# Fitting a minibinder to the aromatic surface of TipA

This site on the transcriptional activator TipA, from Bacillota, mixes aromatic and aliphatic side chains with charged ones. A binder must cover the greasy patches without stranding polar groups away from water.

Target sequence: MKMTVKEVATLTGISVRTLHYYHREGILIPSEISENKYRYYNEENLKLLHTILFLRELDFSIQEIKRILADPNYDEINSFKKQRHLLMLKRSRLDKLIALLENKIQGEMTMNFKPFDMKEIEENKMKYKSEVSERWGNSDAYHQSEQKTNHYSPEVWEAIHNEAEAIYAGFVNNMNKNAADLTVQDLVAQWQGHITKYYYECTKEILAGLGLMYSCDERFKTNIDEHAPGLAQFMSDAIAIYTSK

Starting 73-residue minibinder: MKFFKKNSSSSSSFFFNHILIHAVLAYLESKKGDPDDFDDLLDKLMEILSSSDDYEDTLELIDSKIDDFFDKN

A model of the two together, with the target as the first chain:
Amino acid sequence: MKMTVKEVATLTGISVRTLHYYHREGILIPSEISENKYRYYNEENLKLLHTILFLRELDFSIQEIKRILADPNYDEINSFKKQRHLLMLKRSRLDKLIALLENKIQGEMTMNFKPFDMKEIEENKMKYKSEVSERWGNSDAYHQSEQKTNHYSPEVWEAIHNEAEAIYAGFVNNMNKNAADLTVQDLVAQWQGHITKYYYECTKEILAGLGLMYSCDERFKTNIDEHAPGLAQFMSDAIAIYTSK
Amino acid sequence: MKFFKKNSSSSSSFFFNHILIHAVLAYLESKKGDPDDFDDLLDKLMEILSSSDDYEDTLELIDSKIDDFFDKN
């Protein structure tokens, strides 16, 4: 199957000029160019075009799209995280604009009469970036914890502390056992449950990260080992067993 | 949090656990990017634990450093 540039433009709703631009930028190269310079696009071209249009809808620049498509070592996940963050900031800005309009529609005089002053809008955009912290992936877990802990009373904080200390004491009292022992593995489950109960959902992936930090970073290892020599490595070993299941 | 005074041994353990539980999220994120960003964060967090100045806001200060990490990444 092959389609002319005009047929592709009709199918996708983008302009012939845009398809020529994508060809010039090297991100969508027609499968065939005739002697009369007609461009023909095959099914593989259409699949690639759908990918390009998806990334454009997410506000990626053409240069970023070129890196994503051309470089197999490009960190796509980090790029998508940054783009998600920018879209969330745009959403928050749009929410403020909608609220401004709603106030005007309801006859409220809550805004100055510079609704078209782009300088003020851009300053609010910058202020908004400084006032709103948005976190994605691991930042989503951190954000969940922040929302939960902001409402904790001193009594809740004391309970959290006492429960954590009891779990550490449990590890210290069982350090003479194999890390795979059922009592030790239950302590790992209690630690995971403690974090999930009070902070964020502590997945096995996050818990495994804790175990690595305990044994691999001297700043954490030294502090944990103040409870008992070798505790950090023991907890790391126990966590590694727990998370491998 | 009056009962969590920074200079008591009990409060020291509490603030360290708070750092540990939250810094793991930054640790995992740094494995996707620049590991020096996590090392810089952890140095700042350990300075907070060792400082005796503004006890009242120790949790807020810890959280603000972790917020800064996630805002940049």

All structures and effects on binding here are a computational model's presumably reasonable guesses, not measurements. Each mutant alters the binder and is compared with the reference, the best design so far.

## Along the first and third helices

Is Met1Leu/Leu25Ala/Leu59Arg predicted to bind less well than the starting design, where Met1 has no lasting contact, Leu25 lies against target Asn138, Ala141, Tyr142, Tyr200 and Ile206, and Leu59 meets target Trp157? Yes, it is predicted to bind far less well. No reliable complex emerges, possibly because a charge replaces a hydrophobic contact.

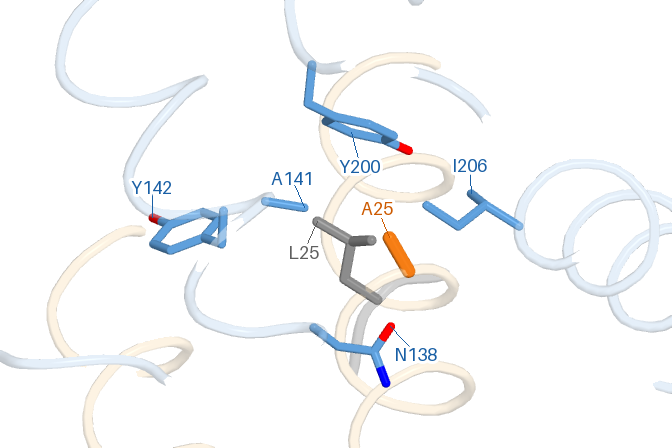
Leu25Ala overlaid on the reference pose, with the old side chain gray, the new one orange, and target residues including Tyr142, Tyr200 and Ile206 blue. Dashes in these pictures mark polar contacts in a single prediction; the text follows the consensus of the predictions, so the two can differ.

Is Met1Leu/Leu25Ala favorable or unfavorable when joined instead by Asp67Asn, whose aspartate touches and hydrogen-bonds to target Tyr142 near the like-charged Glu146? Unfavorable, by prediction. Leu1 reaches target Pro154 and Asn67 keeps the hydrogen bond, but the binder shifts and Ala25 touches only target Tyr200. Thinner packing in this pose may be responsible.

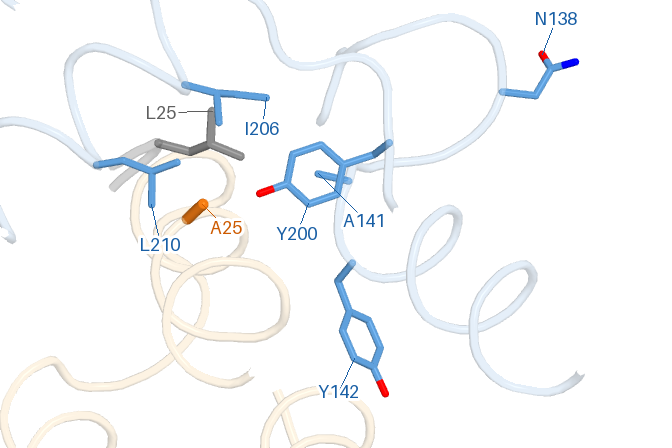
Leu25Ala among target Asn138, Tyr142, Tyr200 and Ile206.

Gain, loss or no change from Phe16Tyr/Asn17Asp/Leu25Ala, where Phe16 rests against target Phe220, Asn223 and Ile224, and Asn17 hydrogen-bonds to target Tyr168? Essentially no change in predicted binding. Tyr16 trades target Ile224 for Arg219, Asp17 keeps the bond, and Ala25 again meets only target Tyr200. Contacts gained as the binder moves may offset those lost.

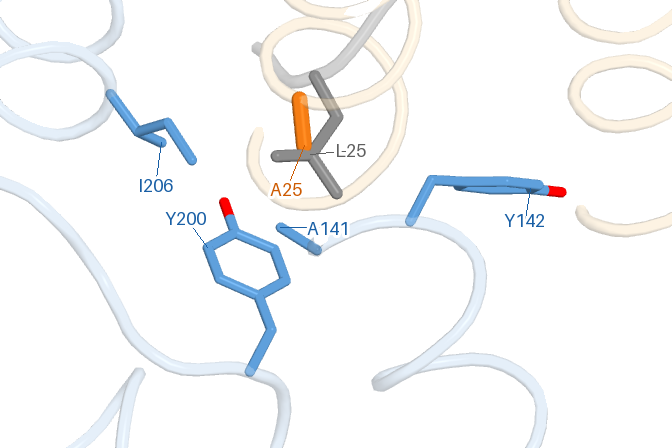
Leu25Ala near target Ala141, Tyr142, Tyr200 and Ile206, with the binders superimposed.

True or false: would Asp67Trp/Phe70Asp boost computed affinity, given that both original residues touch target Tyr142 and Phe70 also meets target Asn138 and Ser139? False; predicted affinity falls sharply. The model finds no convincing placement. The aspartate may remove useful hydrophobic cover, or the tryptophan may crowd the site.

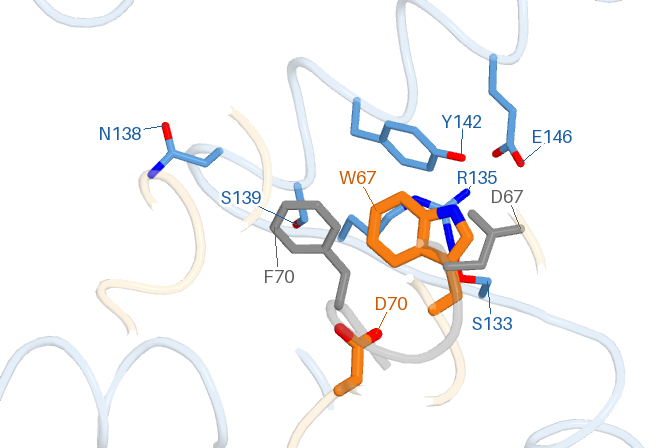
Asp67Trp and Phe70Asp overlaid on the reference pose near target Asn138, Ser139, Tyr142 and Glu146.

Does modelled binding survive Phe38Leu/Leu59Val/Asp67Ile intact, when Phe38 grazes target Asp217 and Phe220, and the other two meet target Trp157 and Tyr142? No, it is predicted to weaken. Leu38 and Val59 make no lasting contact, while Ile67 lands on target Tyr128, Lys129 and Val132. Losing those aromatic partners may let the third helix drift.

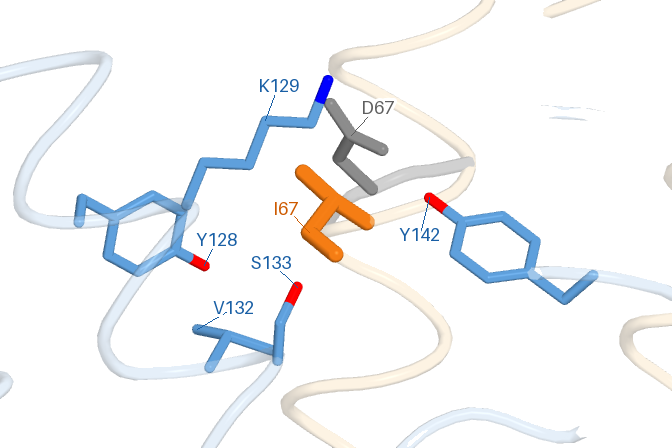
Asp67Ile near target Tyr128, Lys129, Val132 and Tyr142, with the binders superimposed.

Is TipA expected to be bound less tightly after Leu25Ala/Tyr27Trp, which shortens the leucine beside target Tyr200 and Ile206 and enlarges the ring on target Met213? Yes, the predicted hold is looser. Trp27 loses that contact, Ala25 keeps only target Tyr200, and binder Val24 and Leu28 leave target Ile206, suggesting a less well seated helix.

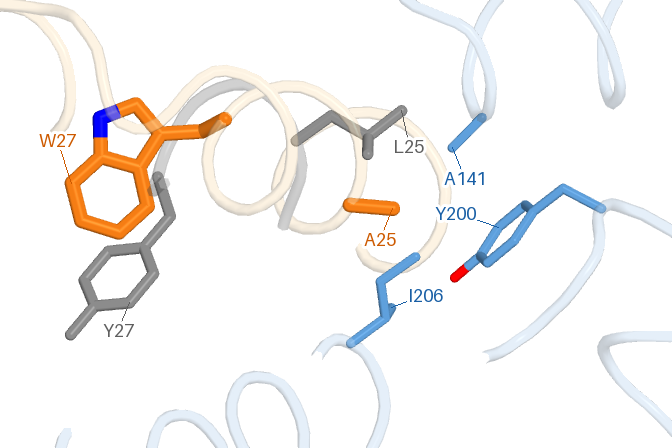
Leu25Ala and Tyr27Trp with target Ala141, Tyr200 and Ile206, the binders superimposed.

Is Asn17Trp/Ile21Pro predicted to bind less well than the reference, where Asn17 bonds to target Tyr168 and Ile21 nestles among target Ile195, Tyr199 and Tyr200? Yes, computed binding is far poorer, with no dependable pose. Proline may break the central helix, and tryptophan may not fit where asparagine or aspartate did.

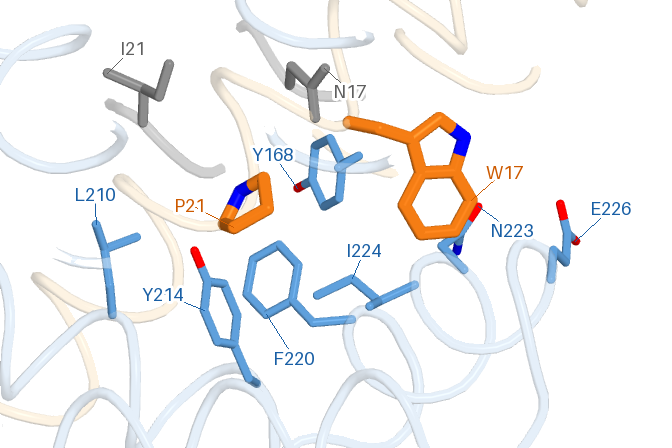
Asn17Trp and Ile21Pro overlaid on the reference pose near target Tyr168, Tyr214 and Phe220.

Is Phe3Met/Phe14Tyr/Leu25Tyr favorable or unfavorable, with Phe3 originally on target Glu158, Phe14 on target Trp157 and His161, and Leu25 beside target Tyr142 and Tyr200? The prediction is strongly unfavorable. Tyr25 keeps broad contact, but Met3 disengages and Tyr14 loses target Trp157. The added hydroxyl at position 14 may suit that patch poorly.

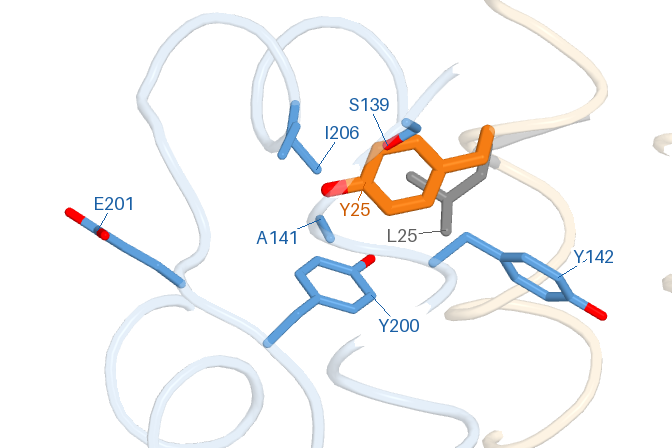
Leu25Tyr among target Ser139, Tyr142, Tyr200 and Ile206, with the binders superimposed.

## The flanks of the central helix and target Tyr142

Gain, loss or no change from Leu28Phe/Tyr55Phe/Asp67Asn, where Leu28 touches target Ile206, Tyr55 has no regular partner, and Asp67 bonds to target Tyr142? A predicted gain, so this mutant becomes the reference. Phe28 spans target Asn138, Glu205 and Gly209, Phe55 stays free, and Asn67 keeps the bond without repelling target Glu146. Wider packing and charge relief may both help, although Asp67Asn also appeared in a losing mutant.

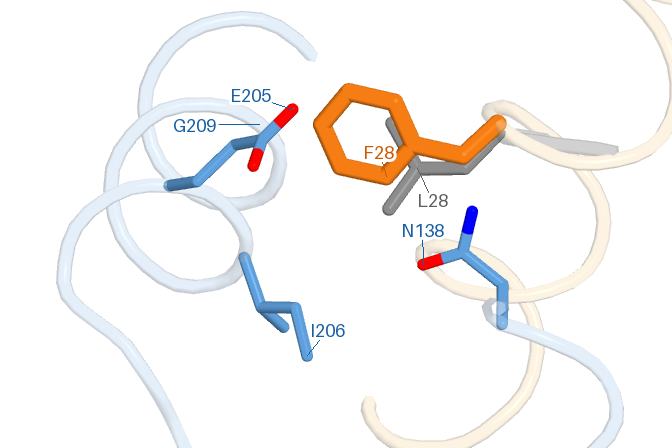
Leu28Phe near target Asn138, Glu205, Ile206 and Gly209, with the binders superimposed.

True or false: would Asn67Ser/Phe70Val raise computed affinity by replacing a hydrogen bond to target Tyr142 and a ring against target Ser139 and Tyr142? False; predicted affinity stays about level, and the reference stands. Ser67 only brushes the target, while Val70 still covers the tyrosine. New hydrogen bonds, including binder His18 to target Tyr199, may compensate.

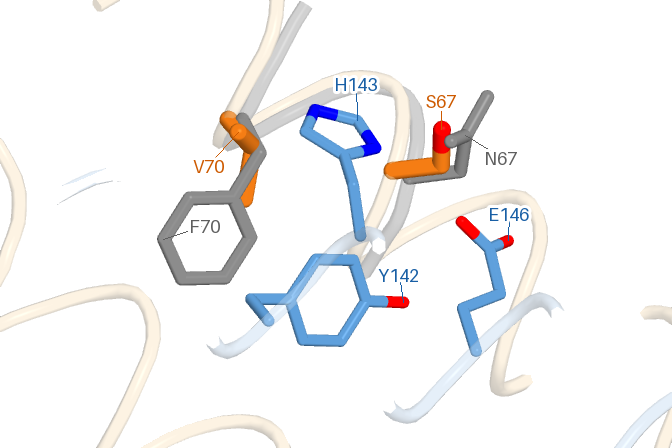
Asn67Ser and Phe70Val near target Tyr142, His143 and Glu146, with the binders superimposed.

Does modelled binding survive Phe16Tyr/Phe70Leu, which alters the rings against target Phe220 and Tyr142 respectively? Yes, and it is predicted to improve, so both mutations enter the reference. Tyr16 again reaches target Arg219, Leu70 retains target Tyr142, and binder Ser10 and Ser12 gain hydrogen bonds to target His161 and Asn223. The benefit may come from the shifted pose as a whole.

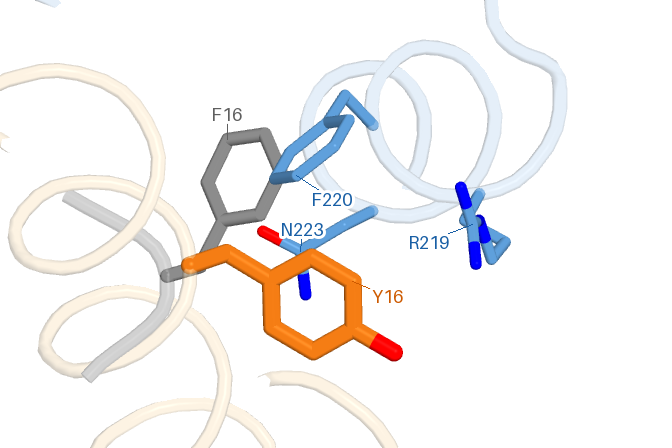
Phe16Tyr beside target Arg219, Phe220 and Asn223, with the binders superimposed.

## Around target Trp157 and Phe220

Is TipA expected to be held less tightly after Phe14Val/His22Leu/Phe55Ile, when Phe14 and now Phe55 touch target Trp157, and His22 meets target Tyr142 and Tyr199? Yes, far less tightly by prediction, and the binder cannot be reliably placed. Aliphatic side chains probably match this aromatic surface less well than the rings did together.

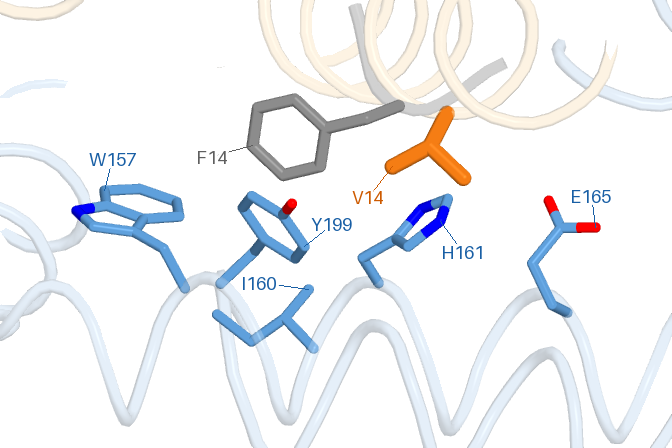
Phe14Val overlaid on the reference pose near target Trp157, Ile160 and His161.

Is Val24Met/Leu42Lys/Glu60Val predicted to bind less well, given that Val24 sits against target Gly209 and Leu210, Leu42 meets target Phe220, and Glu60 lacks a stable partner? Yes, modelled binding is much worse, with no credible complex. Methionine may overfill a close contact, and lysine would bring positive charge near target Arg219.

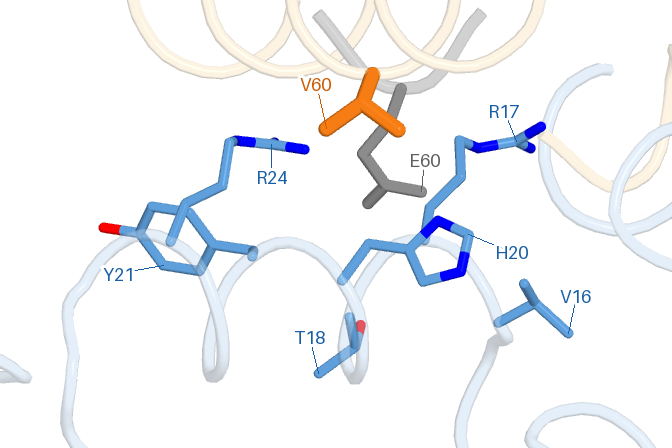
Glu60Val overlaid on the reference pose, with target Arg17, His20, Tyr21 and Arg24.

Is Leu59Asn/Glu60Asp favorable or unfavorable, when of the original pair only Leu59 engages the target, at Trp157? It is computed to be highly unfavorable. Asn59 merely skims target Asn150, and the displaced binder loses the backbone hydrogen bond between its Ile21 and target Tyr200. As with arginine and valine here, lost leucine packing is a plausible cause.

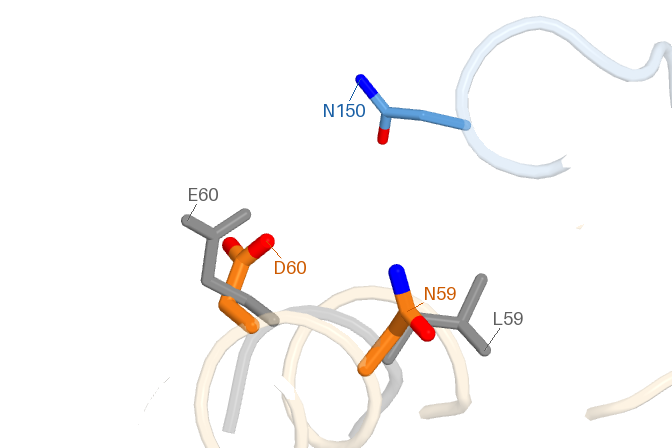
Leu59Asn and Glu60Asp with target Asn150, the binders superimposed.

Gain, loss or no change from Leu42Ala/Met46Gln, where both original residues cover target Phe220 and Met46 also lies along target Arg219? A large predicted loss, leaving no trustworthy pose. One smaller and one more polar side chain probably erode the second helix's hydrophobic face.

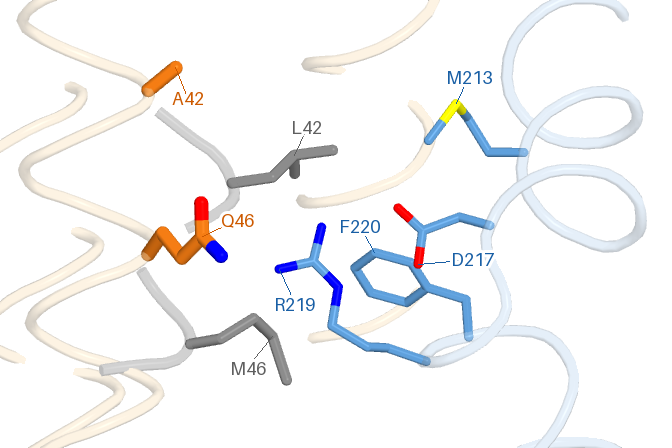
Leu42Ala and Met46Gln overlaid on the reference pose near target Met213, Arg219 and Phe220.

True or false: would Met1Leu/Ser10Glu/Leu25Ala boost computed affinity, with Met1 now on target Pro154 and Trp157, Ser10 bonded to target His161, and Leu25 against target Ala141, Tyr142 and Tyr200? True; predicted affinity rises, and all three are kept. Leu1 and Ala25 retain those partners, while Glu10 leans on the histidine. Binder Glu29 gains a hydrogen bond to the backbone of target His143. Alanine may permit closer approach in this setting, though its earlier mutants never improved.

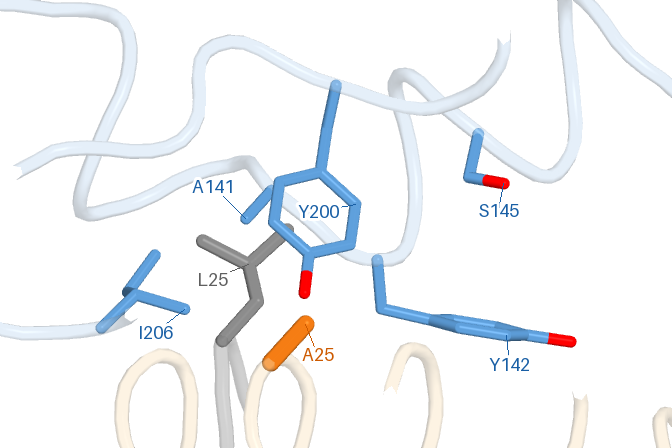
Leu25Ala among target Ala141, Tyr142, Ser145, Tyr200 and Ile206.

## The whole interface

This mutant is the best overall and is predicted to bind far better than the start. It carries Met1Leu, Ser10Glu, Phe16Tyr, Leu25Ala, Leu28Phe, Tyr55Phe, Asp67Asn and Phe70Leu.

Final sequence: LKFFKKNSSESSSFFYNHILIHAVAAYFESKKGDPDDFDDLLDKLMEILSSSDDFEDTLELIDSKINDFLDKN

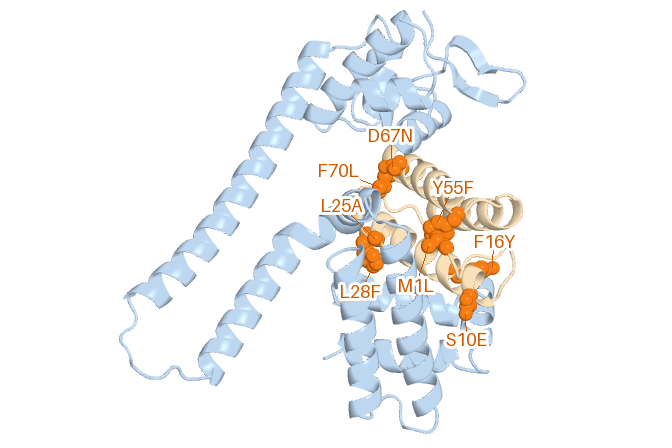
The final complex, with TipA pale blue, the binder pale orange and the changed side chains as orange spheres.

What does TipA want from a binder? Mutations always came in groups, so individual preferences are inferences. The predictions favor an unbroken central helix with aromatic rings at binder positions 14, 16, 22 and 28, aliphatic Leu20, Ile21 and Val24, and a small hydrogen-bonding residue at 17 facing target Tyr168. Alongside it, they favor Leu42 and Met46 over target Phe220, and Leu59 against target Trp157.

Near target Tyr142, they favor a small neutral polar residue at binder position 67 and a hydrophobic one at 70, while alanine at 25 depends on its setting. They disfavor proline in the central helix, replacing Phe14 or Leu59, bulky hydrophobes at 67, and polar or charged substitutes at 42, 46 and 70.